The starting design is a helical minibinder of 92 residues, modelled against a helix-turn-helix domain-containing protein from Staphylococcus.

Starting design: SDEEDEELLEEEALQVLFYLFYKAEKTGNRRLLQVARQLQEMLENSNGRLAPLYRKLEKAILSGNREKIEKVLNSFGISYDGILEEAEEELQ

Target: METLNNILATNIRVAMAKENISITKLHLITGVARSSITDYRKGAVKQINLANLNKIANALNTKVSSLFLEGDSNGTNNHTTNQSGS

Backbone model:
């Protein structure tokens, strides 16, 4: 579950940043509880509710299937560690 | 009704699983395959009634057998051509 949660969390955080949508605004658009949105963003999800994820994806102008895809196409710059900088 | 909403959620789950497994198979993306299997496990735990269909879909997609894929999708009224067309657009 760690791999799925991490990819889902990253894609939701990136999509919210791209659309400039706050947790509160996303809650108001979708009806999804703020605590649930926070759990998605933190990668702390134990259960998947595809209806809620579909509402989130639509609010973020993306497909629910795209939220499970890893890749640079979502525009994330994930530079880590100093060792990669040499 | 709740029954109609449940059927829509089940159909949506099948479509998402199809897309992830299909893309993982076509691209050879092992991490995507892992994600697809993890999602399948979570969905089976939430709604065990459809677990046999999810397992059949996984096996059919990974075998590359179109007829088996169509059979699973058709059992839930999903058009293979429609879902495939959408999935191939995402491969670009």
């Amino acid at each position: 579950m760690e791999t799925l949660n991490n990819i889902l969390a990253t894609n939701i955080r990136v999509a919210m940043a791209k659309e400039n949508i706050s947790i509160t605004k996303l809650h108001l658009i979708t009806g999804v509880a703020r605590s649930s949105i926070t759990d998605y963003r933190k990668g702390a999800v134990k259960q998947i509710n595809l209806a809620n994820l579909n509402k989130i994806a639509n609010a973020l102008n993306t497909k629910v299937s795209s939220l499970f895809l890893e890749g640079d196409s979502n525009g994330t710059n994930n530079h880590t560690t100093n060792q990669s900088g040499s | 009704s709740d029954e109609e909403d449940e059927e829509l959620l089940e159909e949506e789950a099948l479509q998402v699983l199809f897309y992830l497994f299909y893309k993982a198979e076509k691209t050879g993306n092992r991490r995507l395959l892992q994600v697809a299997r993890q999602l399948q496990e979570m969905l089976e735990n939430s709604n065990g009634r459809l677990a046999p269909l999810y397992r059949k879909l996984e096996k059919a997609i990974l075998s590359g057998n179109r007829e088996k894929i169509e059979k699973v999708l058709n059992s839930f009224g999903i058009s293979y051509d429609g879902i495939l067309e959408e999935a191939e657009e995402e491969l670009q």

The binder's first two helices make most of the interface. Its V16, L20, V35 and L39 gather around target F68, while its M42 and L43 lie against the target's Q47 to L50 stretch. Salt bridges join binder R31 to target E70, and binder E86 and E90, on helix 5, to target K63. Every structure and outcome here is a computed estimate, presumably reasonable but never measured.

## Round 1

What happens when binder helix 2 takes the swaps V35S+E41L?

Prediction: The pair is highly damaging. V35 rests on target L4 and F68, and E41 on target M1, but the variant cannot be placed reliably. Serine may be too small and polar for that greasy patch, though E41L could share the blame.

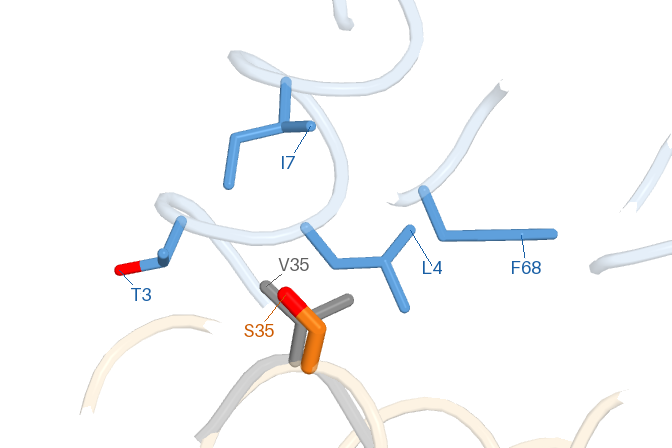
V35S is overlaid on the earlier pose, with the old side chain gray, the new one orange, and target T3, L4, I7 and F68 blue. Each close-up shows one of several predicted models, with close polar atoms joined by dashes; the text counts only contacts that most of the models share.

## Round 2

How does the starting design fare with L9Q+Y19I+Q34E?

Prediction: The combination is advantageous and becomes the best design so far. On helix 1, Q9 only grazes target I48 to A51, where leucine leaned on A51, and I19 keeps target S65 but lets go of L69. On helix 2, E34 adds a hydrogen bond to target T3, which binder V35 now also touches. A carboxylate suits threonine's hydroxyl, so that bond may contribute.

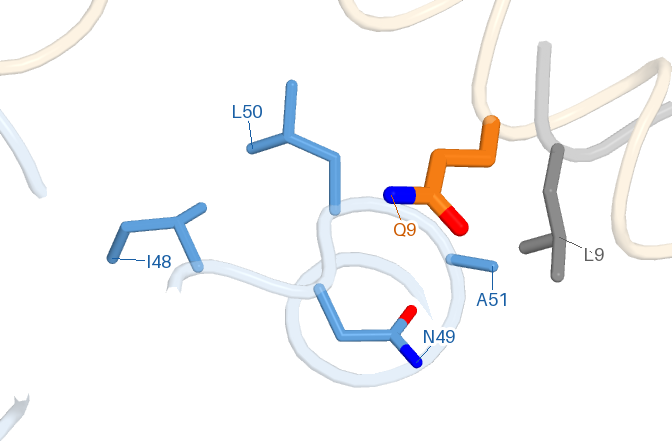
L9Q is shown beside target I48, N49, L50 and A51.

## Round 3

What if that design gains three tyrosines, Q9Y+L43Y+E90Y?

Prediction: They are severely damaging. Beforehand, L43 sits against target L50, while Q9 and E90 make only glancing contact. Afterwards, no dependable arrangement emerges. Rings at binder positions 9 and 43 might crowd the surface around target L50.

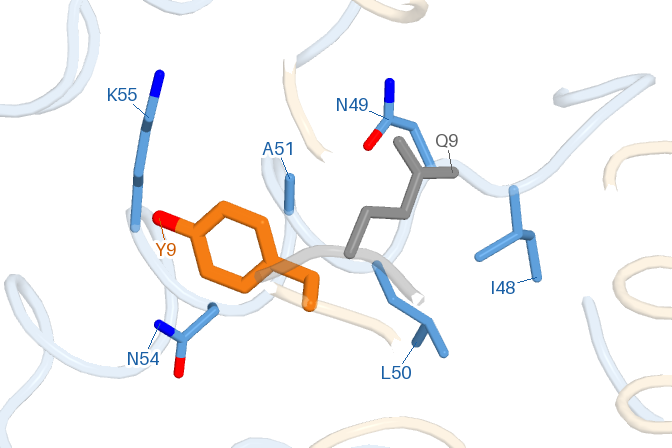
Q9Y appears with target I48 to A51, N54 and K55.

## Round 4

How do the nonpolar swaps D5I+V35A+L39I compare with the best design so far?

Prediction: The set is very damaging, and the binder's placement becomes uncertain. D5 has no lasting partner, but V35 and L39 both meet target L4 and F68. Shortening one and moving the branch point of the other plausibly spoils a close fit.

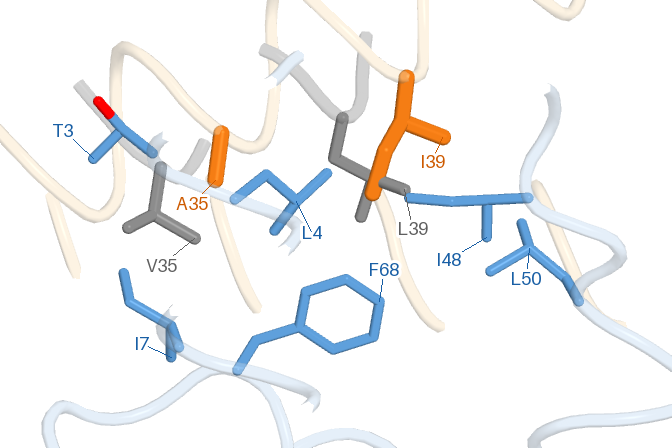
L39I and V35A are drawn near target L4, I48 and F68.

## Round 5

What does E12L+N29S do?

Prediction: It is strongly advantageous, and both swaps carry forward. On helix 1, E12 by now leans on target V64, whereas L12 settles against target L50 and N54. Binder Q9 also gains hydrogen bonds to the backbone of target I48 and L50. Loop position 29 merely loses a faint touch on target N74 and G75. Replacing a charge with leucine beside a hydrophobic residue is the likelier cause, although the swaps are not tested separately.

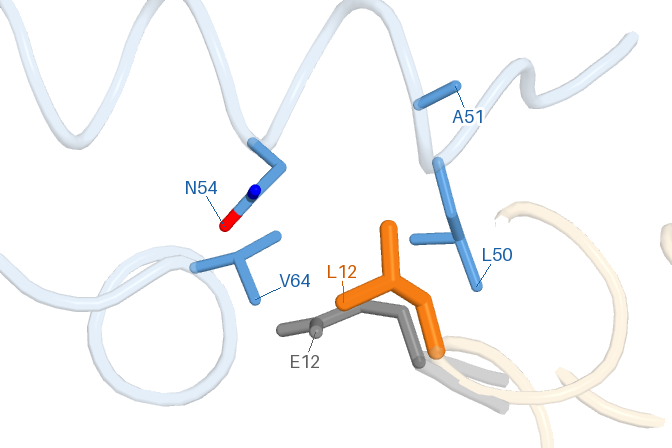
E12L is shown with target L50, A51, N54 and V64.

## Round 6

Where does L12F+Q38L+E41D take the design?

Prediction: The change is highly damaging. F12 keeps leucine's partners and adds target A51. However, L38 cannot form glutamine's hydrogen bonds to the backbone of target M1 and L4, the shorter D41 leaves M1, and binder E34 loses target T3. A looser hold on the target's N-terminus may explain the result.

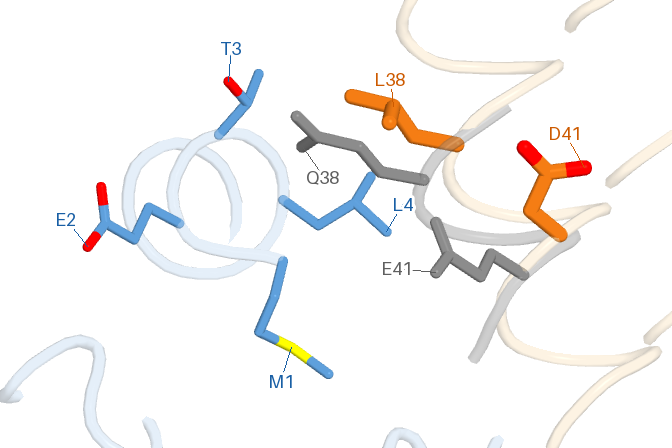
Q38L and E41D appear beside target M1 to L4.

## Round 7

What would you expect from K23I+S46Q+E90M?

Prediction: These swaps are advantageous and join the best design so far. On helix 2, S46 hardly reaches target Q47, while the longer Q46 lies against Q47 and I48 and hydrogen bonds to the latter's backbone. I23 retains target L69, and M90 extends its position's contact from L69 to target K63 and S65 as well. Both the new bond and the more hydrophobic cover around L69 could help.

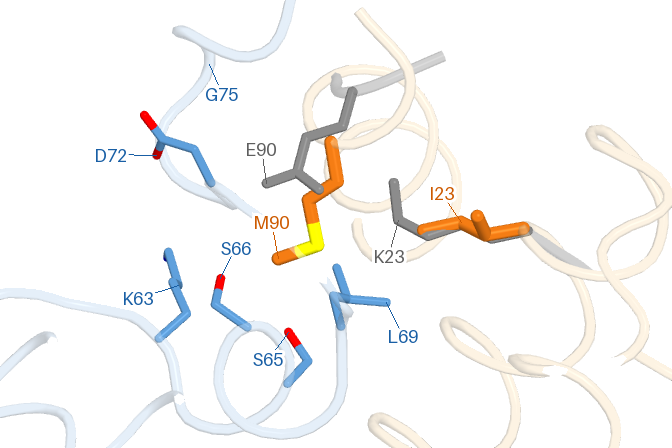
E90M and K23I are shown near target K63, S65 and L69.

## Round 8

How does the interface respond to A13D+L20E+L39F?

Prediction: The effect is severely damaging, with no trustworthy model of the complex. A13 lies near target L50, L20 covers target F68 and L69, and L39 fits among target L4, I48 and F68. Burying acids against these residues is probably costly, and phenylalanine may be too bulky.

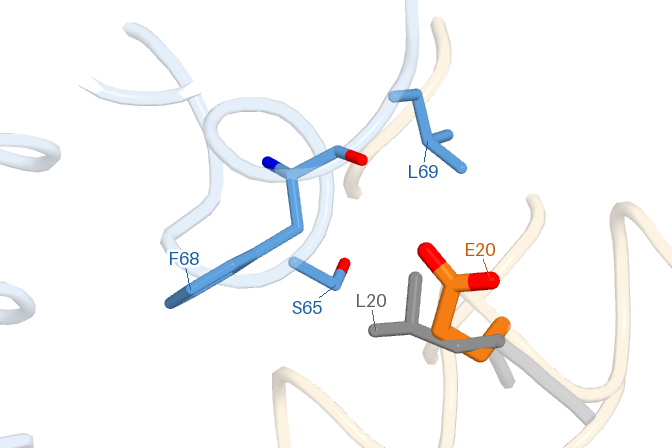
L20E is overlaid on the earlier pose beside target S65, F68 and L69.

## Round 9

What comes of replacing three glutamates through E7A+E70K+E85R?

Prediction: The swaps are tolerated, leaving the design about level, and are not kept. These binder positions, on helices 1, 4 and 5, have no persistent target contact before or after, which may be why the shift in charge matters so little.

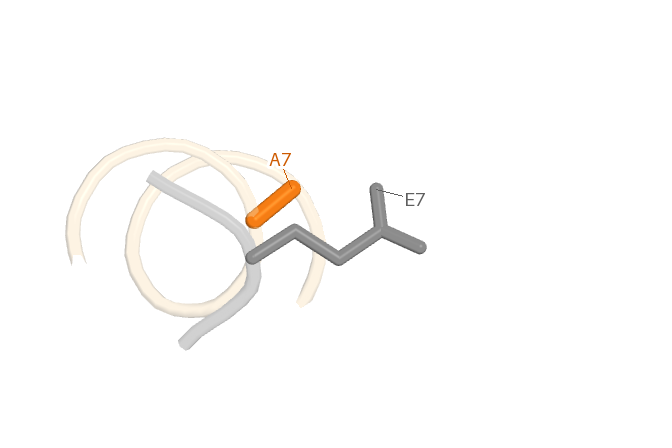
E7A is shown with no target residue close enough to draw.

## Round 10

What about L12Y+R31Q+L39Y?

Prediction: This trio is very damaging and leaves the binding mode unresolved. L12 normally meets target L50 and N54, and L39 meets target L4, I48 and F68, sites where a large, polar-tipped ring may not fit. Glutamine also lacks the charge for R31's salt bridge to target E70.

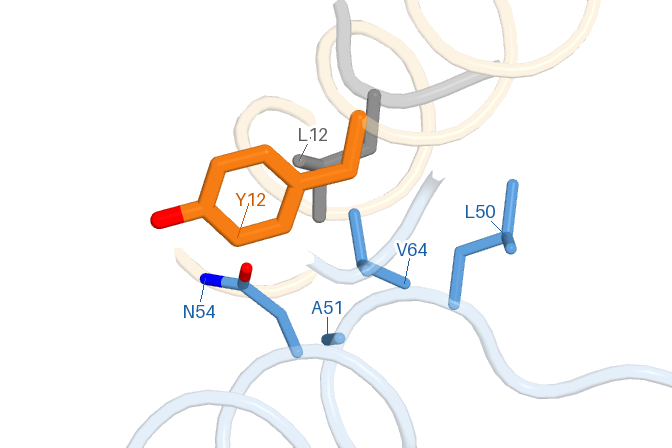
L12Y is superimposed on the earlier pose near target L50, A51, N54 and V64.

## Round 11

How does helix 1 take L12I+I23P?

Prediction: The pair is damaging. I12 keeps target L50 and N54, but P23 gives up isoleucine's contact with target L69. Binder L32 also loses L69, and V35 loses target L4 and F68. Proline disrupts helical hydrogen bonding, so a distortion that spreads to helix 2 is a reasonable suspicion.

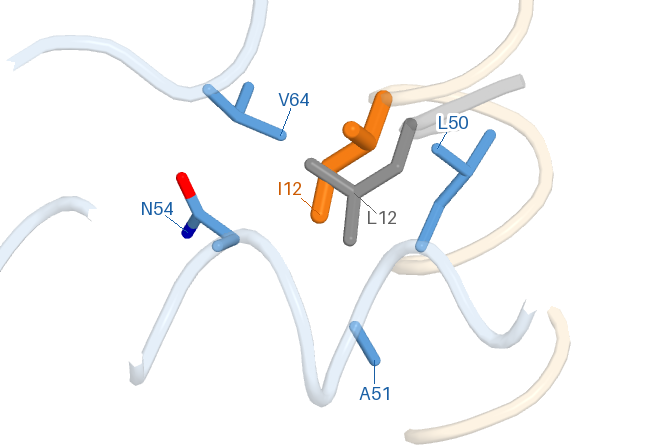
L12I appears with target L50, A51, N54 and V64.

## Round 12

What follows from Q9L+L12S?

Prediction: Together they are highly damaging. Q9's hydrogen bonds to the backbone of target L50 and A51 vanish, and L9 only brushes target N49 and A51. S12 loses target N54 and scarcely reaches L50. This patch seems to favor a polar group for its backbone alongside a nonpolar one for L50.

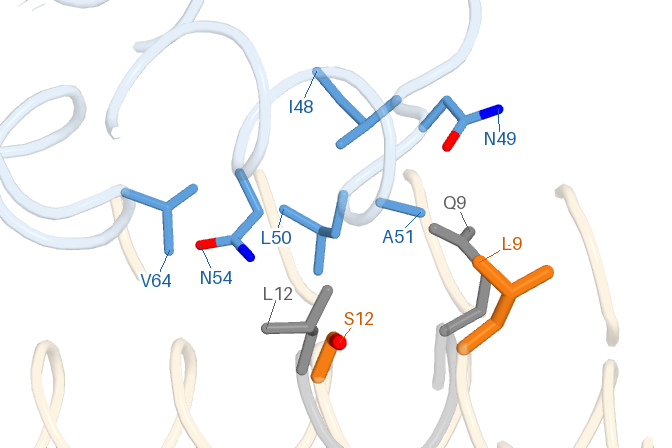
Q9L and L12S are drawn with target I48 to A51, N54 and V64.

## Round 13

What is the effect of L32N+E86W+M90P?

Prediction: It is severely damaging. N32 exchanges leucine's contact with target L69 for a hydrogen bond to the backbone of target E70. Position 86 moves from target K63 to V64, and P90 loses methionine's hold on target K63, S65 and L69. Uncovering L69 may outweigh the new contacts.

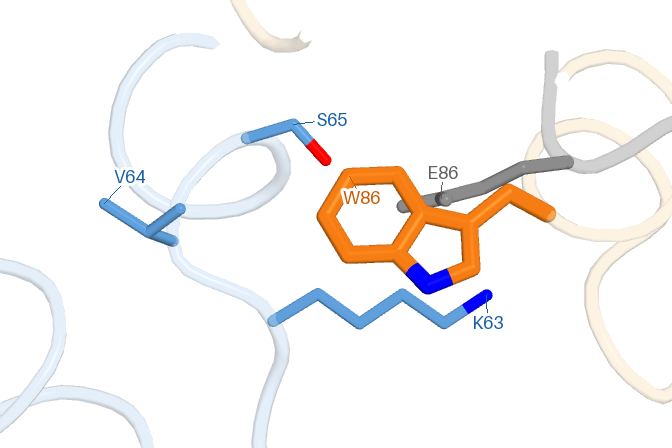
E86W is shown beside target K63, V64 and S65.

## Round 14

How might L8S+L12H+L39Y turn out?

Prediction: The combination is very damaging, and no reliable complex forms in the model. L8 only skims target A51, so the likelier trouble is placing polar rings where L12 meets target L50 and L39 meets target F68. Every variant at position 39 has fared poorly, though always alongside other swaps.

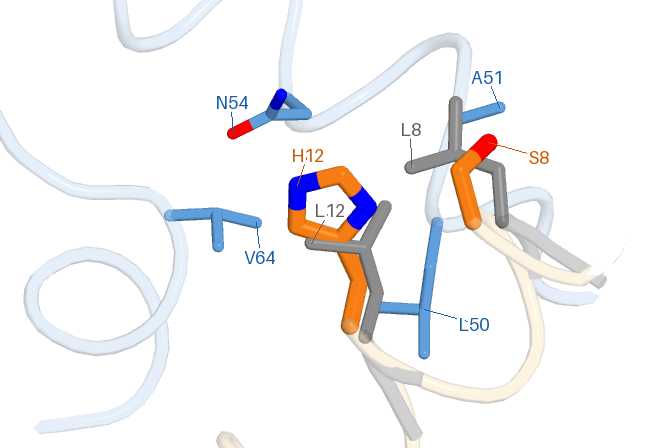
L12H and L8S are overlaid on the earlier pose near target L50, A51 and N54.

## Round 15

What does helix 2 make of R31K+V35N+Q38D?

Prediction: These swaps are damaging. K31 preserves the salt bridge to target E70, but N35 trades valine's packing against target T3, L4 and F68 for a bond to F68's backbone. At position 38, the backbone hydrogen bond shifts from target L4 to M1, and binder E34 loses target T3. The new polar contacts apparently do not repay what is lost.

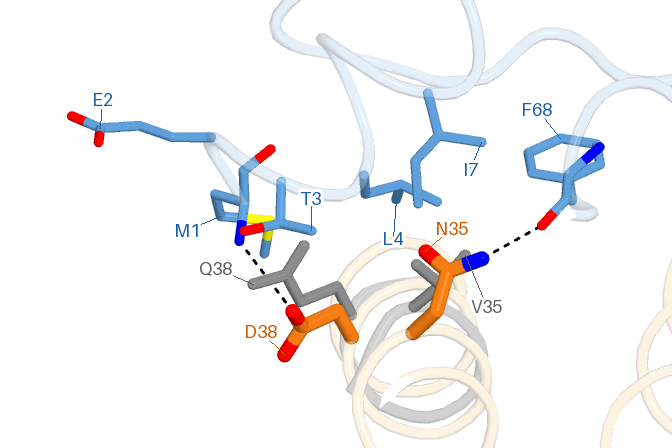
V35N and Q38D appear with target M1 to L4, I7 and F68.

## Round 16

How does Q9F+V35M+M42N compare?

Prediction: The overall effect is damaging. F9 lies against target N49 and L50 without glutamine's hydrogen bonds. M35 keeps valine's partners and adds target I7. N42 loses target L4 and Q47 but touches M1 and bonds to the backbone of target K46 and I48. These mixed changes point to no single cause.

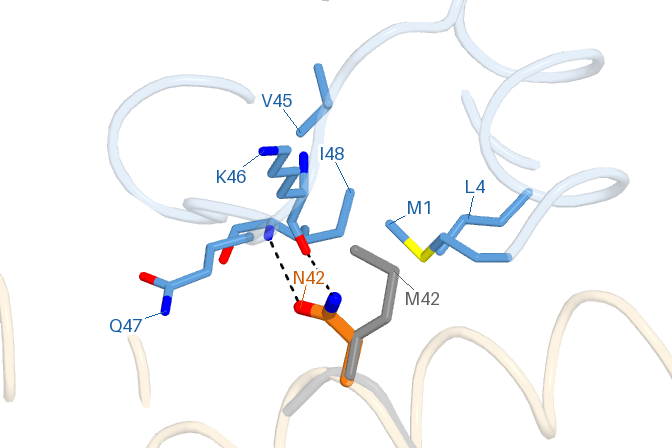
M42N is shown near target M1, L4 and V45 to I48.

## What this target wants

The best design overall comes from round 7. It carries L9Q+E12L+Y19I+K23I+N29S+Q34E+S46Q+E90M, a set predicted to be strongly advantageous over the start, with a confidently modelled interface.

Final design: SDEEDEELQEELALQVLFILFYIAEKTGSRRLLEVARQLQEMLENQNGRLAPLYRKLEKAILSGNREKIEKVLNSFGISYDGILEEAEEMLQ

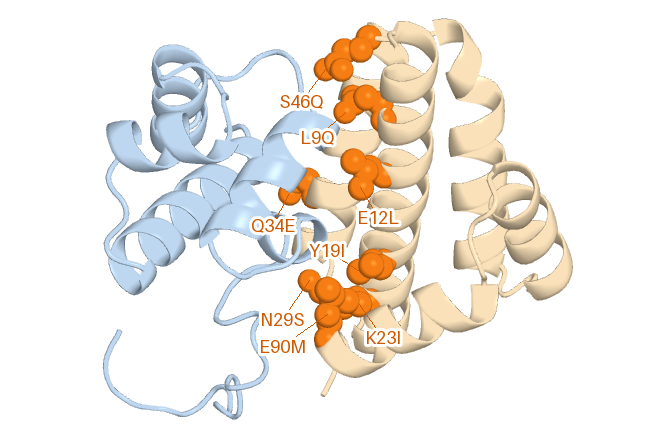
The final complex shows the target in pale blue and the binder in pale orange, with changed side chains as orange spheres.

The predictions favor a center of aliphatic side chains. Binder V16, L20, V35, L39 and M42 cover the patch formed by target L4, I48 and F68. Binder L12 and L43 meet target L50, while binder I23, L32 and M90 surround target L69.

Around that center, they favor polar side chains long enough to reach a partner: glutamines at binder positions 9, 38 and 46 for exposed target backbone, E34 for target T3, and a positive charge at 31 for target E70.

They disfavor shrinking position 35 or making it polar, rings at 9, 12 or 39, acids against the hydrophobic patches, and proline in the contacting helices. Because the swaps come in groups, each of these preferences remains an inference.